# Designing a minibinder against a putative plasmid killer protein

How can a small helical protein cover a surface where nonpolar side chains lie among acidic and basic ones? Burying the nonpolar groups is favorable, but taking water away from a charge is costly. This is the problem posed by our target, the putative plasmid maintenance system killer protein of *Advenella mimigardefordensis*. Nothing here is measured: all structures and effects on binding are computed predictions.

Target sequence: MIKSFIHKGLKKFFETGSTAGISAVHAKKLSRMLAVLDELSDIAELNGLWNCHQLIGDRFAQWSLTVSGNWRITFEFENSNVFLVNYEDYH

Starting binder: QPSPEAMERFLEKMREDLSDDDDEEAIEQAAGGGGGSPAGRARRAYLRLRIKAALFRVLFRQFLRALQ

This is the structural model for those sequences.
């Protein structure tokens, strides 16, 4: 279950389908990614999907999915729950 | 109660999103070196169903929210 978001526009998109706070070009892929995250039981279910990997250094608690180009969905995962979902331009 | 227009828009969005080929590229990556093996085929079939079922649930929830 997704329990929290950092990105407000992404939260609104997940709850309502409104693309006002996100890139419309990414909307279809974001919808699928968020749907899978909301049902995630084990992080291993994402193995190989959307280049899922754990971040390093200060961000070691976070996981990353590739949306397109440099754009990522990042999140924390604990006990079948997903937290702090963000949509960010990764450089 | 859903209007005919609202129901039609929901069904069209479902058709569009469930038929998108982006899932196939991600599924091929996740299935990795499984190739044409029974295990590889099973994982791809599982991922296809998993993604589409999850997407249906979210889109349907959004549709119901829009009716309120």
């Amino acid at each position: 279950m997704i329990k929290s978001f950092i990105h407000k526009g992404l939260k609104k998109f997940f709850e309502t389908g409104s693309t006002a706070g996100i890139s419309a070009v990414h909307a279809k892929k974001l919808s699928r990614m968020l749907a899978v995250l909301d049902e995630l039981s084990d992080i291993a279910e994402l193995n190989g999907l959307w280049n899922c990997h754990q971040l390093i250094g200060d961000r070691f608690a976070q996981w990353s999915l590739t949306v397109s180009g440099n754009w990522r969905i990042t999140f924390e995962f604990e006990n079948s729950n997903v937290f702090l979902v963000n949509y960010e331009d990764y450089h | 109660q859903p209007s005919p227009e609202a129901m039609e828009r929901f069904l069209e969005k479902m058709r569009e999103d469930l038929s998108d080929d982006d899932d196939e590229e991600a599924i091929e990556q996740a299935a990795g070196g499984g190739g044409g093996s029974p295990a590889g085929r099973a994982r791809r079939a599982y991922l296809r169903l998993r993604i589409k079922a999850a997407l249906f649930r979210v889109l349907f929830r959004q549709f119901l929210r829009a009716l309120q």

The binder's third helix supplies most of the starting interface, running past target F14, R32, A35 and E39. Its second helix meets target L49 and W50, and the preceding loop lies beside target R32.

## Trial 1: A54→N

Predicted affinity is far lower with A54→N. Binder A54, in helix 3, rests against target A35, whereas the variant cannot be placed reliably. A larger, polar amide may fit poorly in so close a contact. The starting design remains the running best.

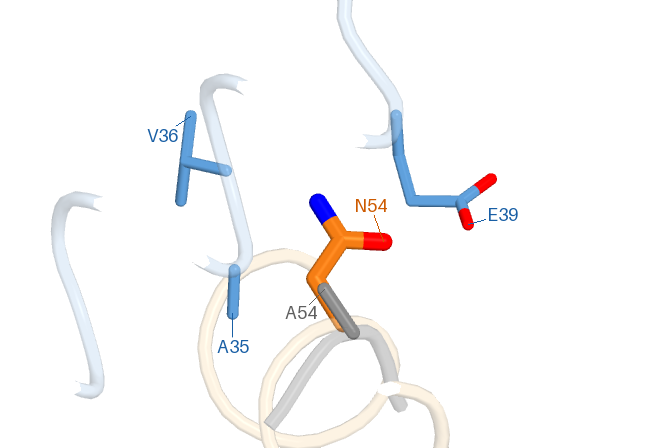
A54→N near target A35, V36 and E39, with the old side chain gray, the new one orange and target residues blue. Only one of the repeated predictions is pictured each time, with dashes for its possible hydrogen bonds; the text follows the consensus of the predictions, so the two can differ.

## Trial 2: V58→H

V58→H is predicted to boost binding greatly, and it becomes the running best. Like valine, this helix 3 histidine touches target F14 and A35; perhaps its flat ring suits the neighboring phenylalanine better. Elsewhere, binder R43 gains a hydrogen bond to the backbone of target E45, and binder I51 and A54 reach target L49 and V36, respectively. Binder R65 draws away from target E15.

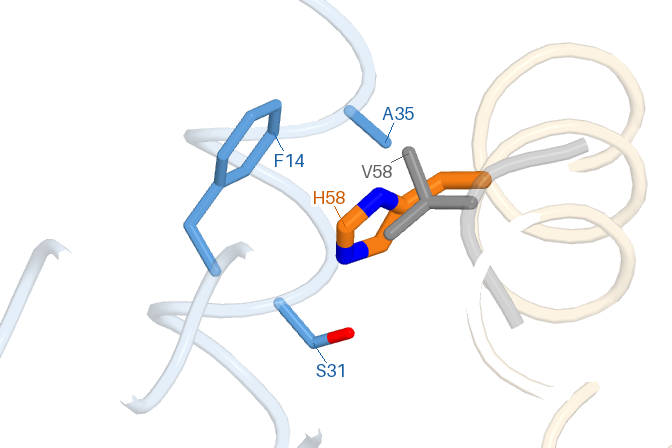
V58→H with target F14, S31 and A35.

## Trial 3: R65→Q

R65→Q leaves predicted affinity about the same and is not kept. Near the end of helix 3, arginine and glutamine alike only graze target E15, so the positive charge apparently contributes little.

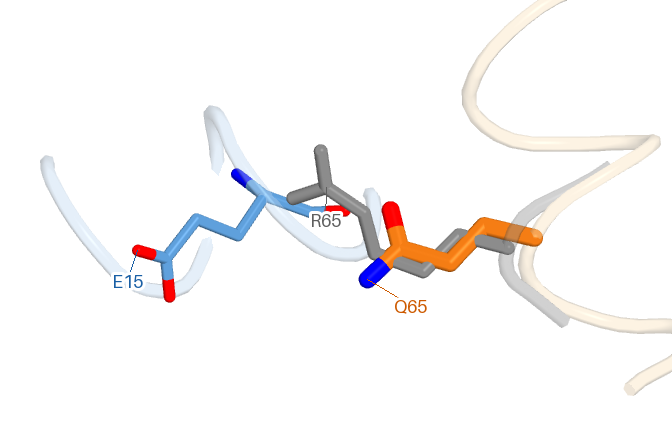
R65→Q beside target E15.

## Trial 4: D17→S/Q62→N

Together, D17→S/Q62→N make little difference to predicted binding, and neither is retained. In helix 1, binder position 17 loses its backbone hydrogen bond to target R32. In helix 3, the shorter amide still bonds to the backbone of target F14 but lets go of F13 and T16. New contacts, from binder D23 to target R32 and binder I51 to target V36, may compensate.

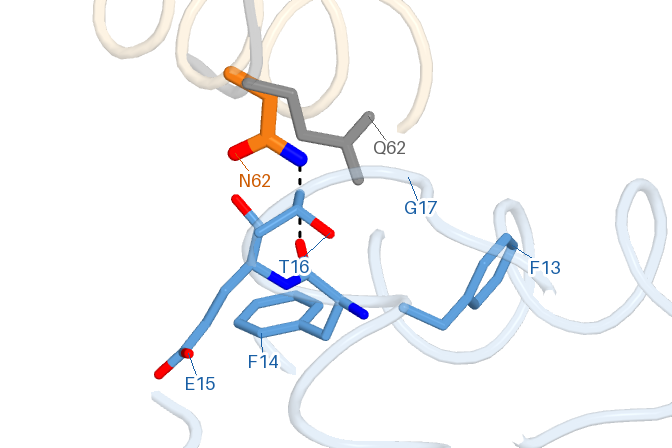
Q62→N with target F13, F14, E15, T16 and G17.

## Trial 5: A54→V

A54→V is predicted to destabilize the complex severely, so alanine stays. Valine keeps the contacts with target A35 and V36 and adds E39, but more contact need not mean a better fit. Since both a polar and a nonpolar replacement fare badly, size is the likely problem.

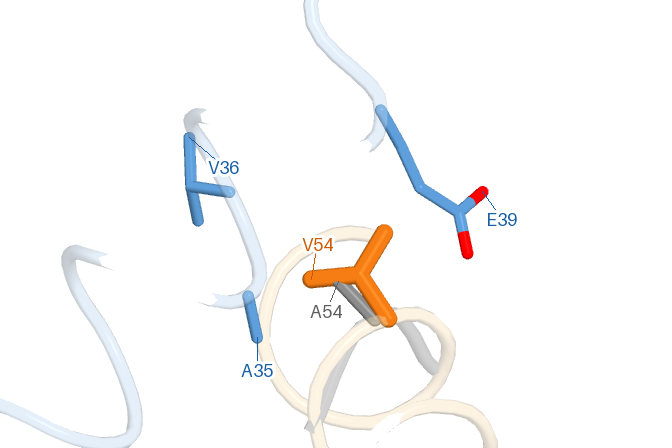
A54→V facing target A35, V36 and E39.

## Trial 6: R43→A/I51→R

With R43→A/I51→R, predicted affinity is far lower, and the pair is discarded. In helix 3 of the running best, R43 hydrogen-bonds to the backbone of target E45 and N47, while I51 nestles among target R32, L49 and W50. The variant has no dependable binding geometry. Lost hydrogen bonds or a new positive charge near target R32 could be responsible; this trial cannot separate them.

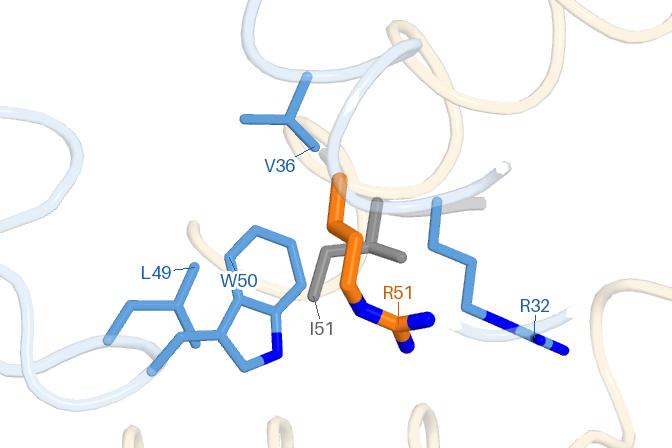
I51→R, overlaid on the earlier design's pose, with target R32, V36, L49 and W50.

## Trial 7: A26→L

A26→L is predicted to diminish binding and is dropped. This helix 2 alanine touches target W50, and leucine reaches L49 as well. However, binder I51 loses target L49, and binder R43 loses its bond to target E45. The added bulk may disturb the seating of helix 3.

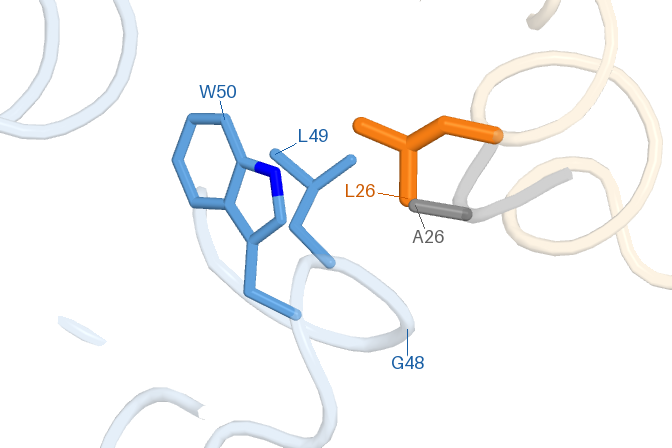
A26→L near target G48, L49 and W50.

## Trial 8: I51→E

Predicted affinity is much lower after I51→E, so isoleucine remains. Glutamate forms a salt bridge with target R32 and touches V36, but gives up L49 and W50. The binder shifts, losing its contact with target G48 and hydrogen bonds to the backbone of target E45 and E39. An ion pair seems a poor exchange for nonpolar packing here.

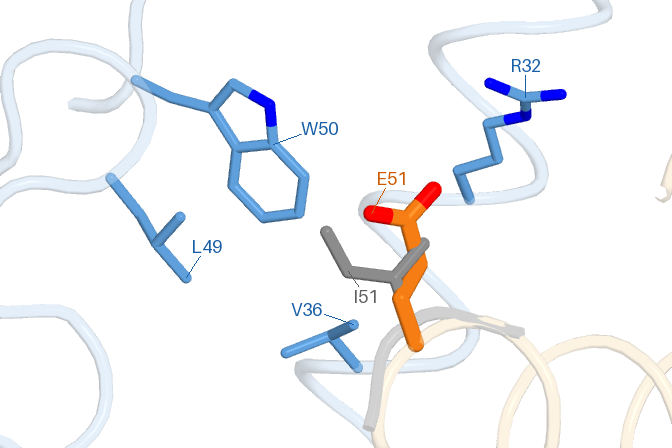
I51→E among target R32, V36, L49 and W50.

## Trial 9: D20→E/H58→D

D20→E/H58→D is predicted to diminish binding sharply, and the running best stands. Binder loop position 20 loses its salt bridge with target K28, while aspartate at 58 only skims target F14 and A35. Binder Q62 also loses its hold on the target, although binder R50 gains contacts. Replacing a ring with a carboxylate on a nonpolar patch is plausibly costly, but either mutation could contribute.

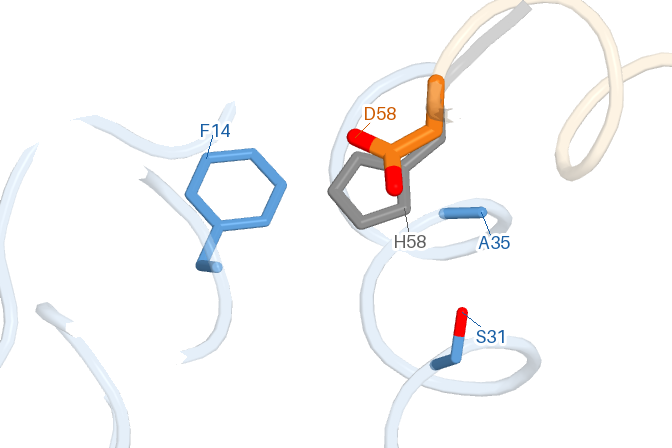
H58→D with target F14, S31 and A35.

## Trial 10: A26→M

A26→M is predicted to destabilize the complex and is set aside. Methionine keeps target W50 and adds K29, yet binder R43 and I51 lose the same contacts as with leucine. That a flexible side chain and a branched one behave alike suggests limited room.

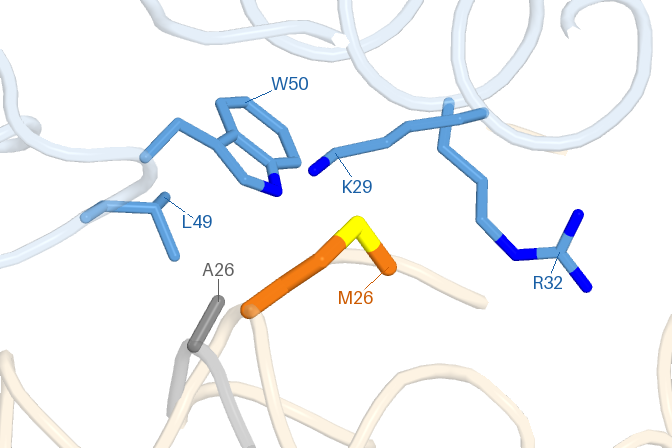
A26→M near target K29, R32, L49 and W50.

## Trial 11: R50→I/R61→L

Predicted affinity is essentially unchanged by R50→I/R61→L, and both helix 3 arginines stay. The mutations remove salt bridges to target E45 and D38 and a hydrogen bond to the backbone of target E39, while binder R57 picks up target D38. Such bridges may be worth little when water or a neighbor can substitute.

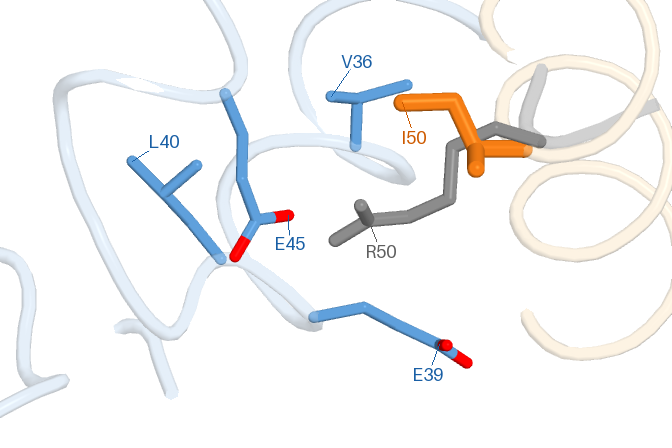
R50→I with target V36, E39, L40 and E45.

## Trial 12: D22→S

Predicted affinity is higher with D22→S, which joins H58 in the running best. The loop aspartate has no lasting target contact, whereas serine hydrogen-bonds to target R32. Binder D23 now lies against target R32 and W50, and binder E16 pairs with target K28, although the links from binder D17 to target R32 and binder I51 to target L49 lapse. Removing a charge may help this very acidic loop settle.

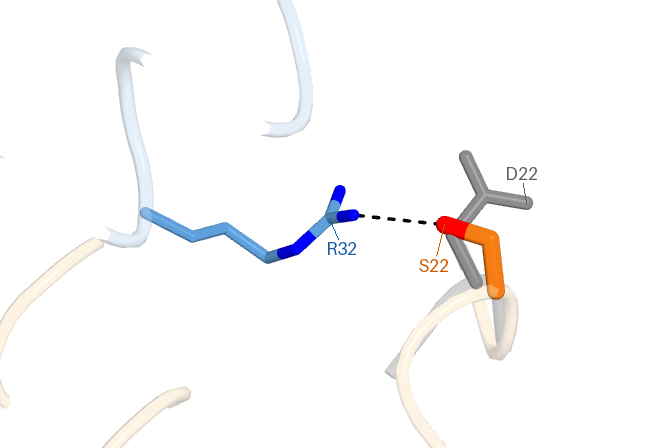
D22→S beside target R32.

## Trial 13: A39→E

A39→E has no appreciable effect on predicted binding and is not carried forward. At this binder position, early in helix 3, neither side chain engages the target consistently, which probably explains the indifference.

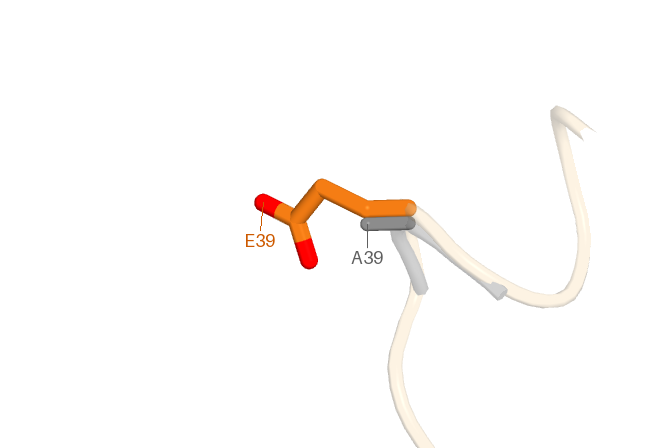
Binder A39→E, with no target residue close enough to draw.

## Trial 14: H58→I

H58→I is predicted to destabilize the complex greatly, so histidine is retained. Isoleucine still touches target F14 and A35 and adds D38, so local contacts do not explain the result. Farther away, binder S22 and D23 lose contacts with target R32 while binder D17 and D20 gain them, and binder R43 releases target E45. With valine also inferior, ring shape or polarity seems to matter more than hydrophobicity.

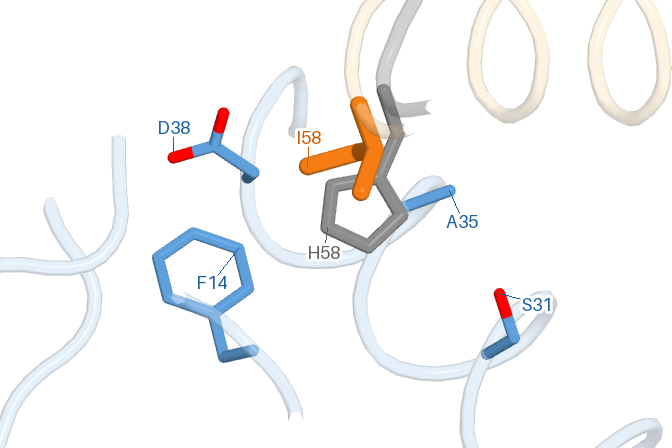
H58→I with target F14, S31, A35 and D38.

## Trial 15: D23→M

D23→M gives lower predicted affinity and is rejected. This helix 2 aspartate lies against target R32 and W50, forming a salt bridge with the first and a hydrogen bond with the second. Methionine merely rests against that arginine, and binder I51 loses target W50. The carboxylate's value probably lies in satisfying both partners at once.

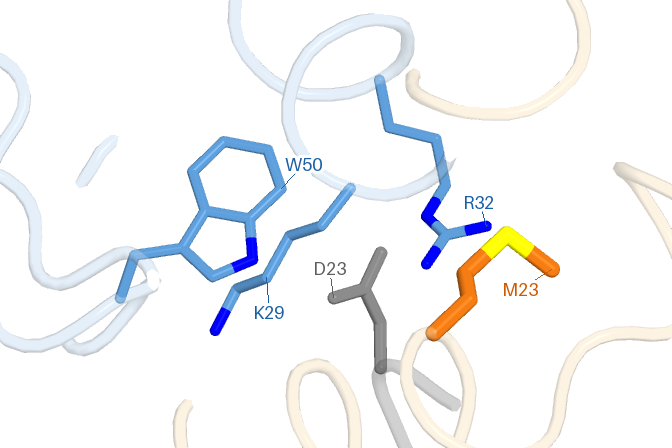
D23→M near target K29, R32 and W50.

## Trial 16: E16→S/D17→Y

E16→S/D17→Y is predicted to stabilize the complex, and both helix 1 mutations are kept. Serine replaces a salt bridge to target K28 with a hydrogen bond. Where aspartate hardly reached that lysine, tyrosine lies against it and target S31. Binder D20 also gains contact with target K28, and binder D23 pairs with target K29. The ring may usefully cover the lysine's hydrocarbon stem, but neither mutation is tested alone.

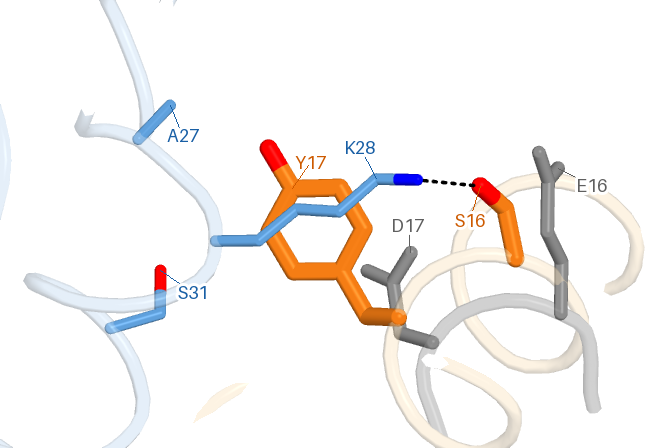
E16→S/D17→Y with target A27, K28 and S31.

## The final design: E16→S/D17→Y/D22→S/V58→H

The overall best design carries these four mutations, and its predicted affinity is far higher than that of the start.

Final binder: QPSPEAMERFLEKMRSYLSDDSDEEAIEQAAGGGGGSPAGRARRAYLRLRIKAALFRHLFRQFLRALQ

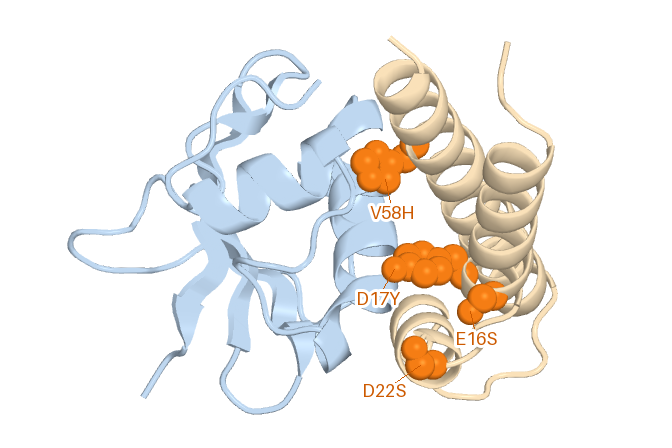
The final complex, with the target pale blue, the binder pale orange and side chains that differ from the start as orange spheres.

## What this target wants from a binder

The predictions favor a closely fitted helix 3: nonpolar I51 against target R32, V36 and W50, small A54 against target A35 and V36, and the H58 ring beside target F14. Around the target's basic K28, K29 and R32, they favor a binder carboxylate at 23, serine at 22, and the S16/Y17 pair.

The changes to avoid on the binder are added bulk at 26 or 54, charge at 51, a branched aliphatic or probably an acidic residue at 58, and a nonpolar replacement at 23. Binder positions 39 and 65, and 50 and 61 changed together, appear tolerant of the substitutions tried. Overall, the predictions favor side chains that match the local shape and chemistry over those that simply touch more of the target.